# Reading a minibinder's interface with LecE

The target, LecE from Alcaligenaceae (possibly a single domain of it): MDRGEAWPLFGHFTGVVANMAQALDRERLALAQALGFTLPTLAQHYSRSYHVPLGPLEDIARAIDARGAGPLGPARLAHRYVLEDVPFGLVFQERLARLLGVDCPLLSACITLLEAVYAESFRDRNYLLAELLPEGMSAEALLAACRSACAAS

The starting minibinder, 91 residues long: RDRDRDRDRNRFFFLFAINFAKSFGGDSAVKVRALLLKVLNGDDDDDDDDIDLDEEERELANEFKKVFDGSPESKVRLLYKFLAFIIEKNR

Predicted starting complex, target first:
Amino acid sequence: MDRGEAWPLFGHFTGVVANMAQALDRERLALAQALGFTLPTLAQHYSRSYHVPLGPLEDIARAIDARGAGPLGPARLAHRYVLEDVPFGLVFQERLARLLGVDCPLLSACITLLEAVYAESFRDRNYLLAELLPEGMSAEALLAACRSACAAS
Amino acid sequence: RDRDRDRDRNRFFFLFAINFAKSFGGDSAVKVRALLLKVLNGDDDDDDDDIDLDEEERELANEFKKVFDGSPESKVRLLYKFLAFIIEKNR
Repeated sequence: MDRGEAWPLFGHFTGVVANMAQALDRERLALAQALGFTLPTLAQHYSRSYHVPLGPLEDIARAIDARGAGPLGPARLAHRYVLEDVPFGLVFQERLARLLGVDCPLLSACITLLEAVYAESFRDRNYLLAELLPEGMSAEALLAACRSACAAS
Repeated sequence: RDRDRDRDRNRFFFLFAINFAKSFGGDSAVKVRALLLKVLNGDDDDDDDDIDLDEEERELANEFKKVFDGSPESKVRLLYKFLAFIIEKNR
């Protein structure tokens, strides 16, 4: 379930920001493909979740913004999303990409930029990540750990 | 203090699972993610009845509830199981 806190930012979702979001999304989809499955695009996800017509991300964002309360852009709300999504979403994706040998340079650049902007070490904040995806773990070892966890059930 | 640290650790564990589903979830993982968000937000058992989960999805969601106070090792094991679930449901 998506919370409403992300909606005010859609009012500022320009074509340039949409291009960047699509490029990041292509890296996420490449990760899924490397794991052997396909996922809905970001546009498909938002179109389904918020019941707006599928189309360019900029148009989807406008349609979503038109339904929500006005801009909420207090730095506090934006800061909270960064503090949660970067370490638990983006950093996880980056570590997984390294493990799978998938090139995700835009993802890494975004994390590094956000660490500088917020003066935070997001790469160190996810305390479970080092245990889940230890350095040097192979893709084969990851899949074996997944099979082992399922067999123990 | 210890209770507050435990709540923060559980919050981060659930956020990690939620981001698994967000990053790589299909339709089945979306349902499990919705349940996890309700658990994270302190919602009660009544919300479980509103989500149409199959047997496998319900067993997985129950494991997340059960591991709430569990060790980091048990949480990591459950995250591997959740990743396997996502892979299998999307193949």

Binder helix 1 lies against the target's F88, F92 and N126–L128 loop, with target E84 and D85 alongside. Helix 4 runs past target L132, C146 and F37. Every structure and outcome here comes from computational prediction, with nothing measured.

Each candidate is built on and compared with the incumbent, the best design so far. Residues belong to the binder unless marked as the target's.

## 1. R91W

Q: Would R91W be predicted to bind LecE better or worse than the incumbent?

A: Worse, so it is dropped. The terminal R91 only grazes target G36 and F37. With tryptophan, the binder cannot be placed confidently, and so faint an original contact does not explain why.

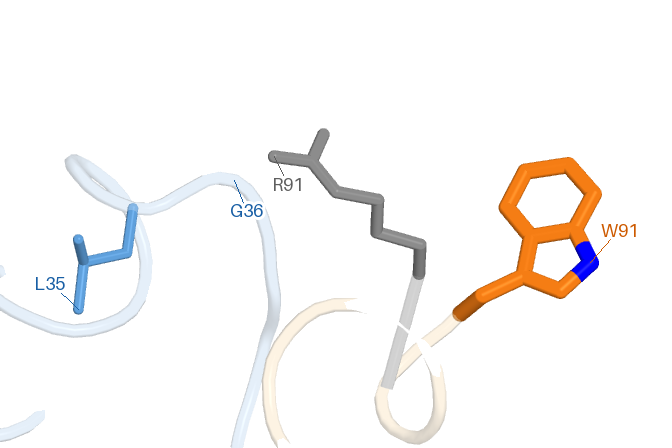
R91W, laid onto the earlier pose near target L35 and G36, with the old side chain gray, the new one orange and target residues blue. Only one of the repeated predictions is pictured each time, with dashes for its possible hydrogen bonds; some don't hold up in repeat predictions, and the text doesn't count them.

## 2. N19F, Y80H, A84I

Q: Do N19F, Y80H and A84I enhance predicted binding?

A: No, they reduce it, and the incumbent stays. In helix 1, F19 keeps target G89 but loses F88. In helix 4, H80 retains tyrosine's hydrogen bond to the target's L132 backbone but loses E131, M137 and L142, perhaps through shorter reach. I84, like alanine, touches target C146. No edit can be blamed individually.

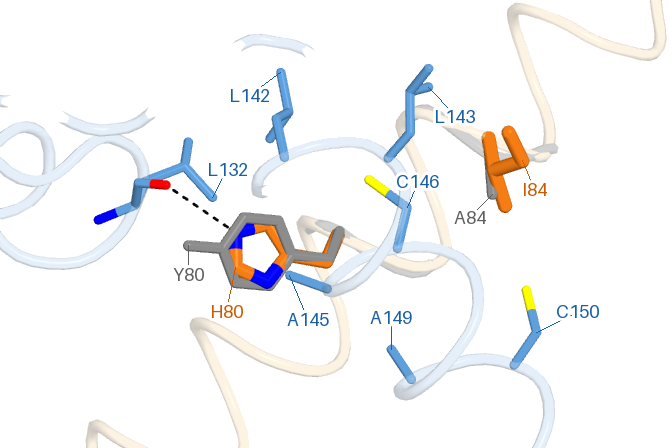
Y80H and A84I near target L132, A145 and C146.

## 3. L83R

Q: True or false: L83R is predicted to bind less tightly than the incumbent.

A: True, far less tightly, and it is discarded. L83 in helix 4 rests against target L142 and C146. Arginine yields no reliable pose, plausibly because this nonpolar patch cannot compensate for a buried charge.

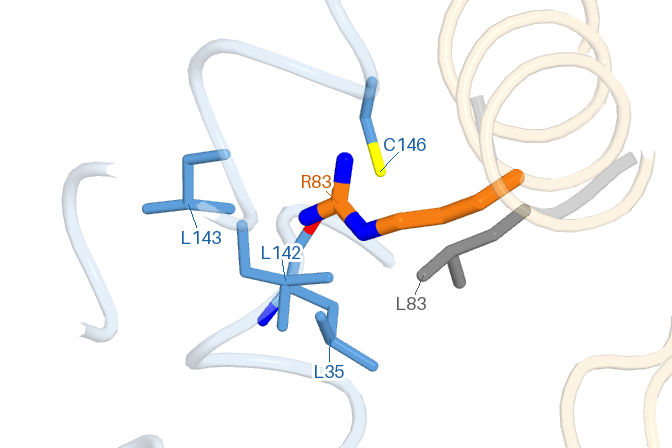
L83R beside target L142 and C146.

## 4. L15Q

Q: True or false: L15Q would cost the binder some predicted binding.

A: False; it gains binding and becomes the incumbent. Leucine in helix 1 touches target E84 and F88, while glutamine touches only F88. R11 also ceases to sit near the like-charged target R80. Reduced repulsion, or a better fit at this acidic edge, might account for the gain.

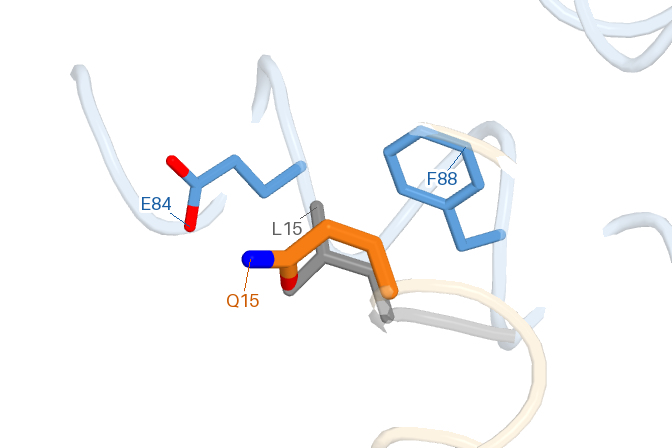
L15Q beside target E84 and F88.

## 5. F12L, F16Q

Q: Should we worry that F12L and F16Q might wreck binding?

A: No, they should enhance it, and both are carried forward. L12 preserves phenylalanine's contacts with target F88 and Y127. Q16 gives up target F92, keeps L128 and L132, and hydrogen-bonds to N126 and the F88 backbone. An amide may satisfy polar groups in this largely hydrophobic pocket, though the edits share the credit.

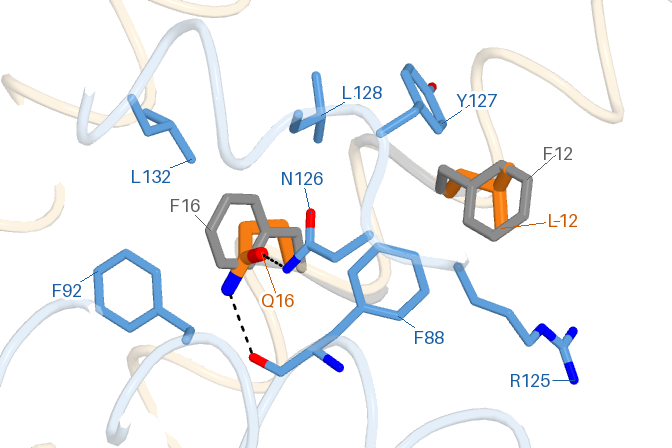
F12L and F16Q among target F88, N126, Y127 and L132.

## 6. L79A

Q: Would L79A bind better or worse than the incumbent in the model?

A: Neither; about the same, so L79 stays. Alanine in helix 4 still touches target L132, suggesting that leucine's extra bulk adds little. Helix 1 trades some contacts without net benefit.

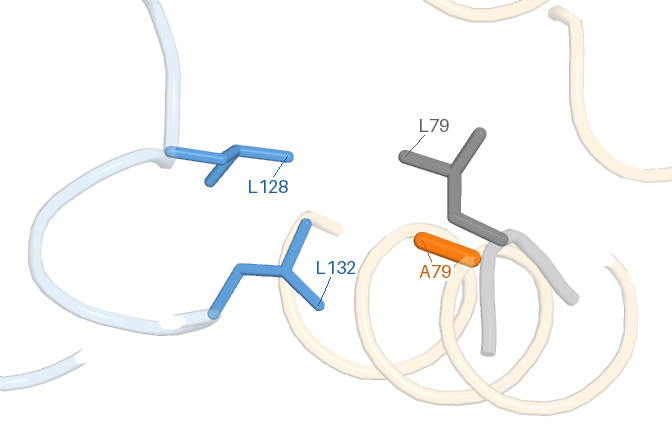
L79A near target L128 and L132.

## 7. L12Q, K81T

Q: Do L12Q and K81T enhance computed binding?

A: No, they reduce it sharply and are rejected. L12 lies against target F88 and Y127, while K81 touches target C150 and hydrogen-bonds to S153. A more polar residue at 12 or a shorter one at 81 could disturb these contacts, but no dependable pose emerges to tell us.

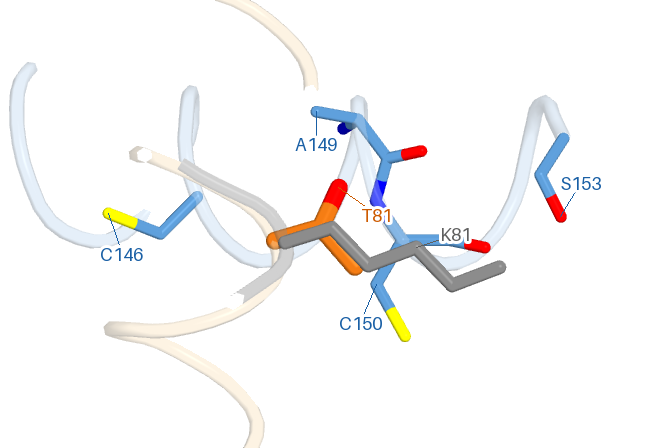
K81T near target C150 and S153.

## 8. Q15L, F20Y

Q: True or false: with Q15L and F20Y, the binder is expected to hold LecE less tightly.

A: True, and the incumbent stands. Position 15 still contacts target E84 and F88, and position 20 still meets target F92, so the contacts reveal little. Leucine's return fits its poorer showing against glutamine in candidate 4, though tyrosine's hydroxyl may also be unwelcome beside a nonpolar ring.

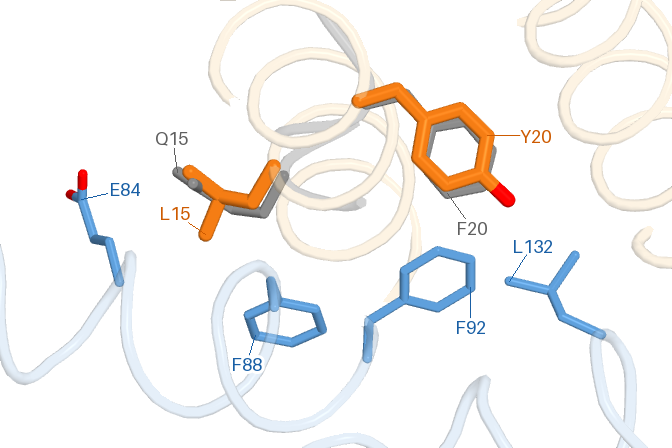
Q15L and F20Y near target E84, F88 and F92.

## 9. N19K, K22F, R91L

Q: True or false: N19K, K22F and R91L would cost some predicted binding.

A: True, a great deal, and none is kept. N19 sits against target F88 and G89, K22 forms a salt bridge with target D85, and R91 is peripheral. Phenylalanine cannot replace that charge pairing, but without a trustworthy pose the cause remains uncertain.

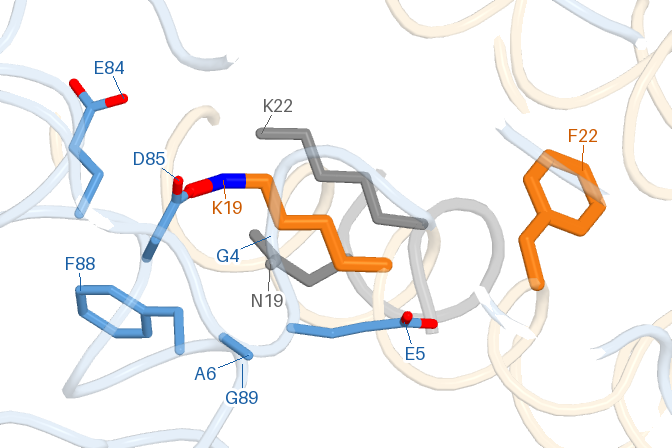
N19K and K22F near target D85, F88 and G89.

## 10. R9I, Y80W, R91M

Q: Is there reason to fear that R9I, Y80W and R91M harm binding?

A: Yes, binding is predicted to worsen, so we keep the incumbent. I9 preserves the backbone hydrogen bond to target Y127, and M91 remains marginal. W80 adds contact with target M137 but loses the hydrogen bonds to the target's E131 and L132 backbone. Added packing may be a poor exchange for them, although this edit is not isolated.

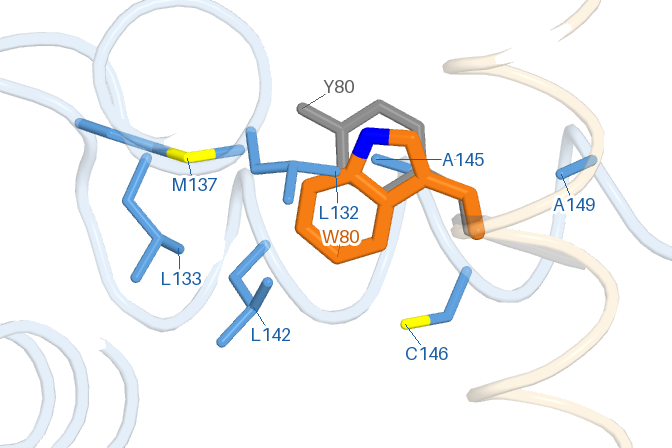
Y80W among target L132, M137, L142 and C146.

## 11. L12Q, Q16F, K66A

Q: Would L12Q, Q16F and K66A make predicted binding better or worse?

A: Neither; it is about the same, and they are not adopted. Q12 keeps target F88 and Y127. F16 trades hydrogen bonds for broader packing, including target F92 and L129. Position 66 in helix 3 has no lasting target contact either way. Glutamine at 12 is tolerated here, which casts suspicion on K81T in candidate 7, although position 16 differs too.

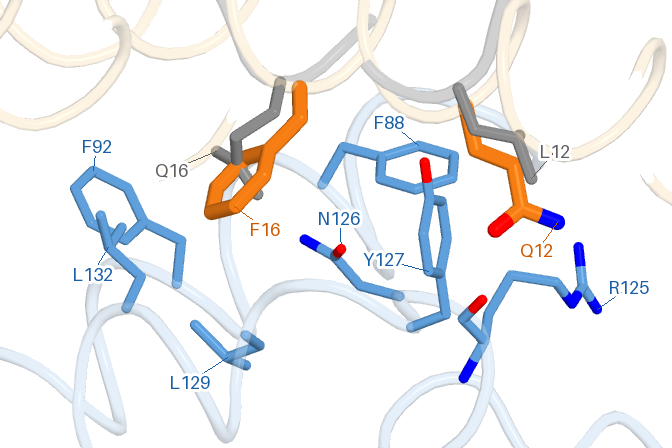
L12Q and Q16F near target F88, F92 and Y127.

## 12. Q16S, K22L

Q: Do Q16S and K22L enhance modelled binding?

A: No, they reduce it and are set aside. Serine touches only target F88, losing glutamine's hydrogen bonds and its contacts with target L128 and L132. L22 forfeits the salt bridge to target D85. An underfilled pocket and a missing charge pair could each contribute.

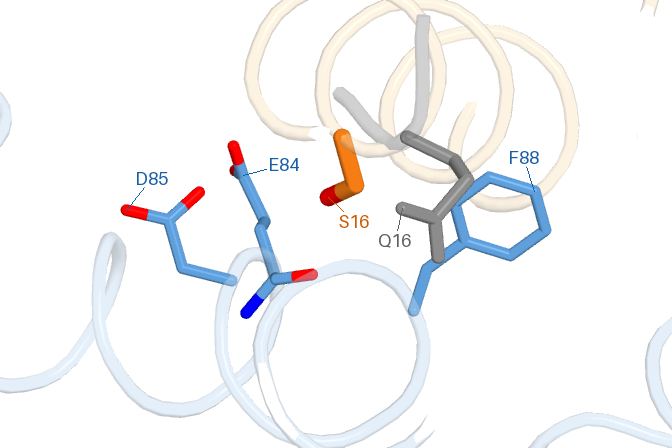
Q16S near target E84, D85 and F88, with the old binder laid onto the new pose.

## 13. R9K, Q15V

Q: True or false: the R9K, Q15V candidate is predicted to bind less tightly.

A: False; it binds more tightly and becomes the incumbent. K9 retains the backbone hydrogen bond to target Y127 and now packs against it. V15 keeps target E84 and F88, while N19 gains a hydrogen bond to target D85. Compact valine may let the helix settle better. R11 again approaches target R80, so that repulsion appears tolerable.

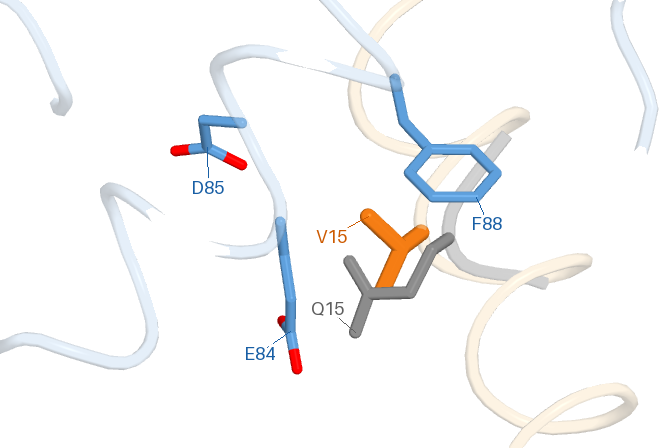
Q15V beside target E84, D85 and F88.

## 14. K9R, R77S

Q: True or false: K9R and R77S would cost some computed binding.

A: False; binding is retained, without enough change to replace the incumbent. R9 engages target Y127 just as lysine does. S77 nearly loses target A149, while K81 regains a hydrogen bond to target S153. This hints that valine mattered more than lysine in candidate 13.

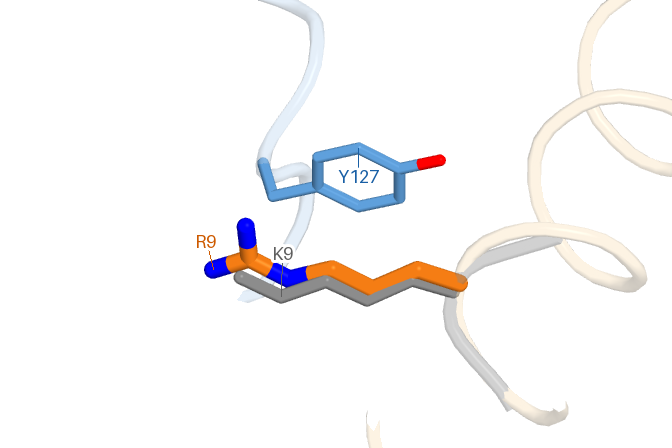
K9R beside target Y127.

## 15. P72V, Y80R, F85W

Q: Should we worry about P72V, Y80R and F85W?

A: No, these helix 4 edits are expected to enhance binding, and all are carried forward. V72 reaches target Y127, where proline had no steady contact. R80 packs less widely than tyrosine but preserves hydrogen bonds to the target's E131 and L132 backbone, a role suited to its long, donor-rich side chain. Position 85 stays off the interface. Elsewhere, D27 gains a hydrogen bond to target H45. The credit cannot be divided.

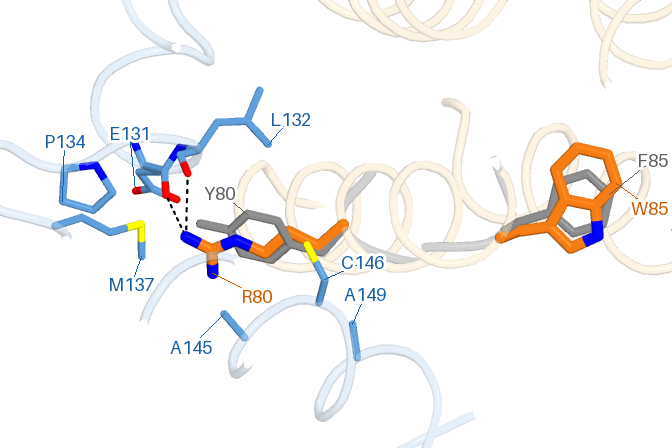
Y80R and F85W, with target E131, L132, A145 and C146.

## 16. Q16Y, G26N, K75Y

Q: Would Q16Y, G26N and K75Y be predicted to bind better or worse than the incumbent?

A: Far worse, so the incumbent stays. Y16 still hydrogen-bonds to target N126 but loses L132 and the bond to the F88 backbone. N26, in a loop, and Y75, in helix 4, lose their predecessors' faint target contacts. The D27 and V72 contacts just gained also disappear. Ring size alone is an unlikely explanation, since phenylalanine fits at 16; tyrosine's hydroxyl or the loss of a flexible glycine could matter.

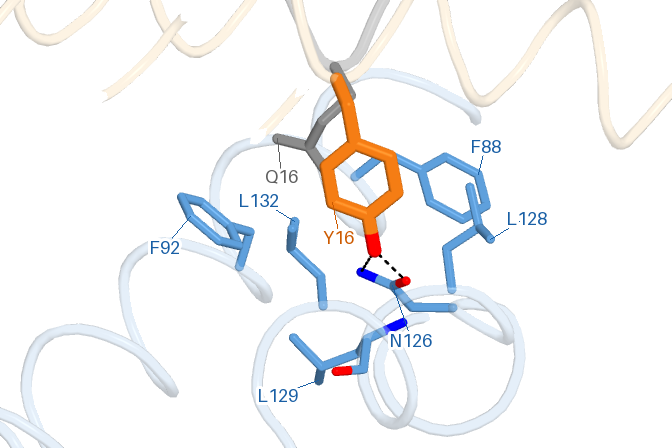
Q16Y among target F88, F92, N126 and L132.

## What LecE wants from a binder

The best design is candidate 15: RDRDRDRDKNRLFFVQAINFAKSFGGDSAVKVRALLLKVLNGDDDDDDDDIDLDEEERELANEFKKVFDGSVESKVRLLRKFLAWIIEKNR

It carries R9K, F12L, L15V, F16Q, P72V, Y80R and F85W, and is predicted to bind far better than the start, with a confidently modelled interface.

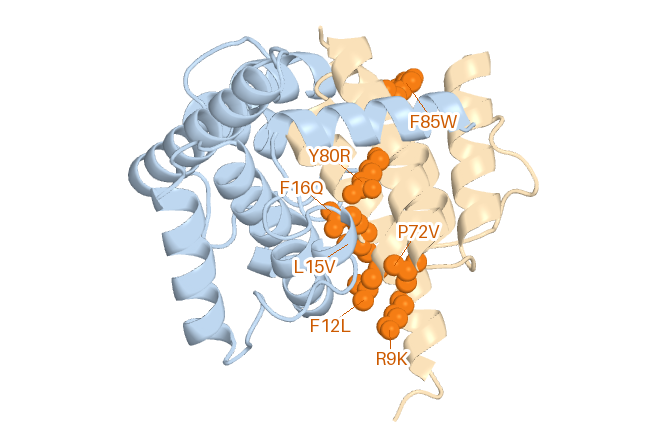
The final complex, with the target pale blue, the binder pale orange and side chains differing from the start as orange spheres.

Along helix 1, the predictions favor leucine at 12 and valine at 15 against target F88, with glutamine also preferable to leucine at 15. Position 16 appears to need a filled pocket: glutamine adds hydrogen bonds, and phenylalanine is workable. The best design keeps F20 and F24 on the target's hydrophobic surface, and N19 and K22 facing target D85. Lysine or arginine serves at 9.

Along helix 4, they favor a long hydrogen-bond donor at 80 that reaches the target's E131 and L132 backbone, and a nonpolar residue at 83 against target C146. V72 and K81 are worth retaining, while 77 and 79 appear to tolerate small side chains.

The clearest things to avoid are arginine at 83 and tryptophan at 91. With less certainty, because these edits came in groups, the predictions also disfavor serine or tyrosine at 16, histidine or tryptophan at 80, threonine at 81, and removing the positive charge at 22.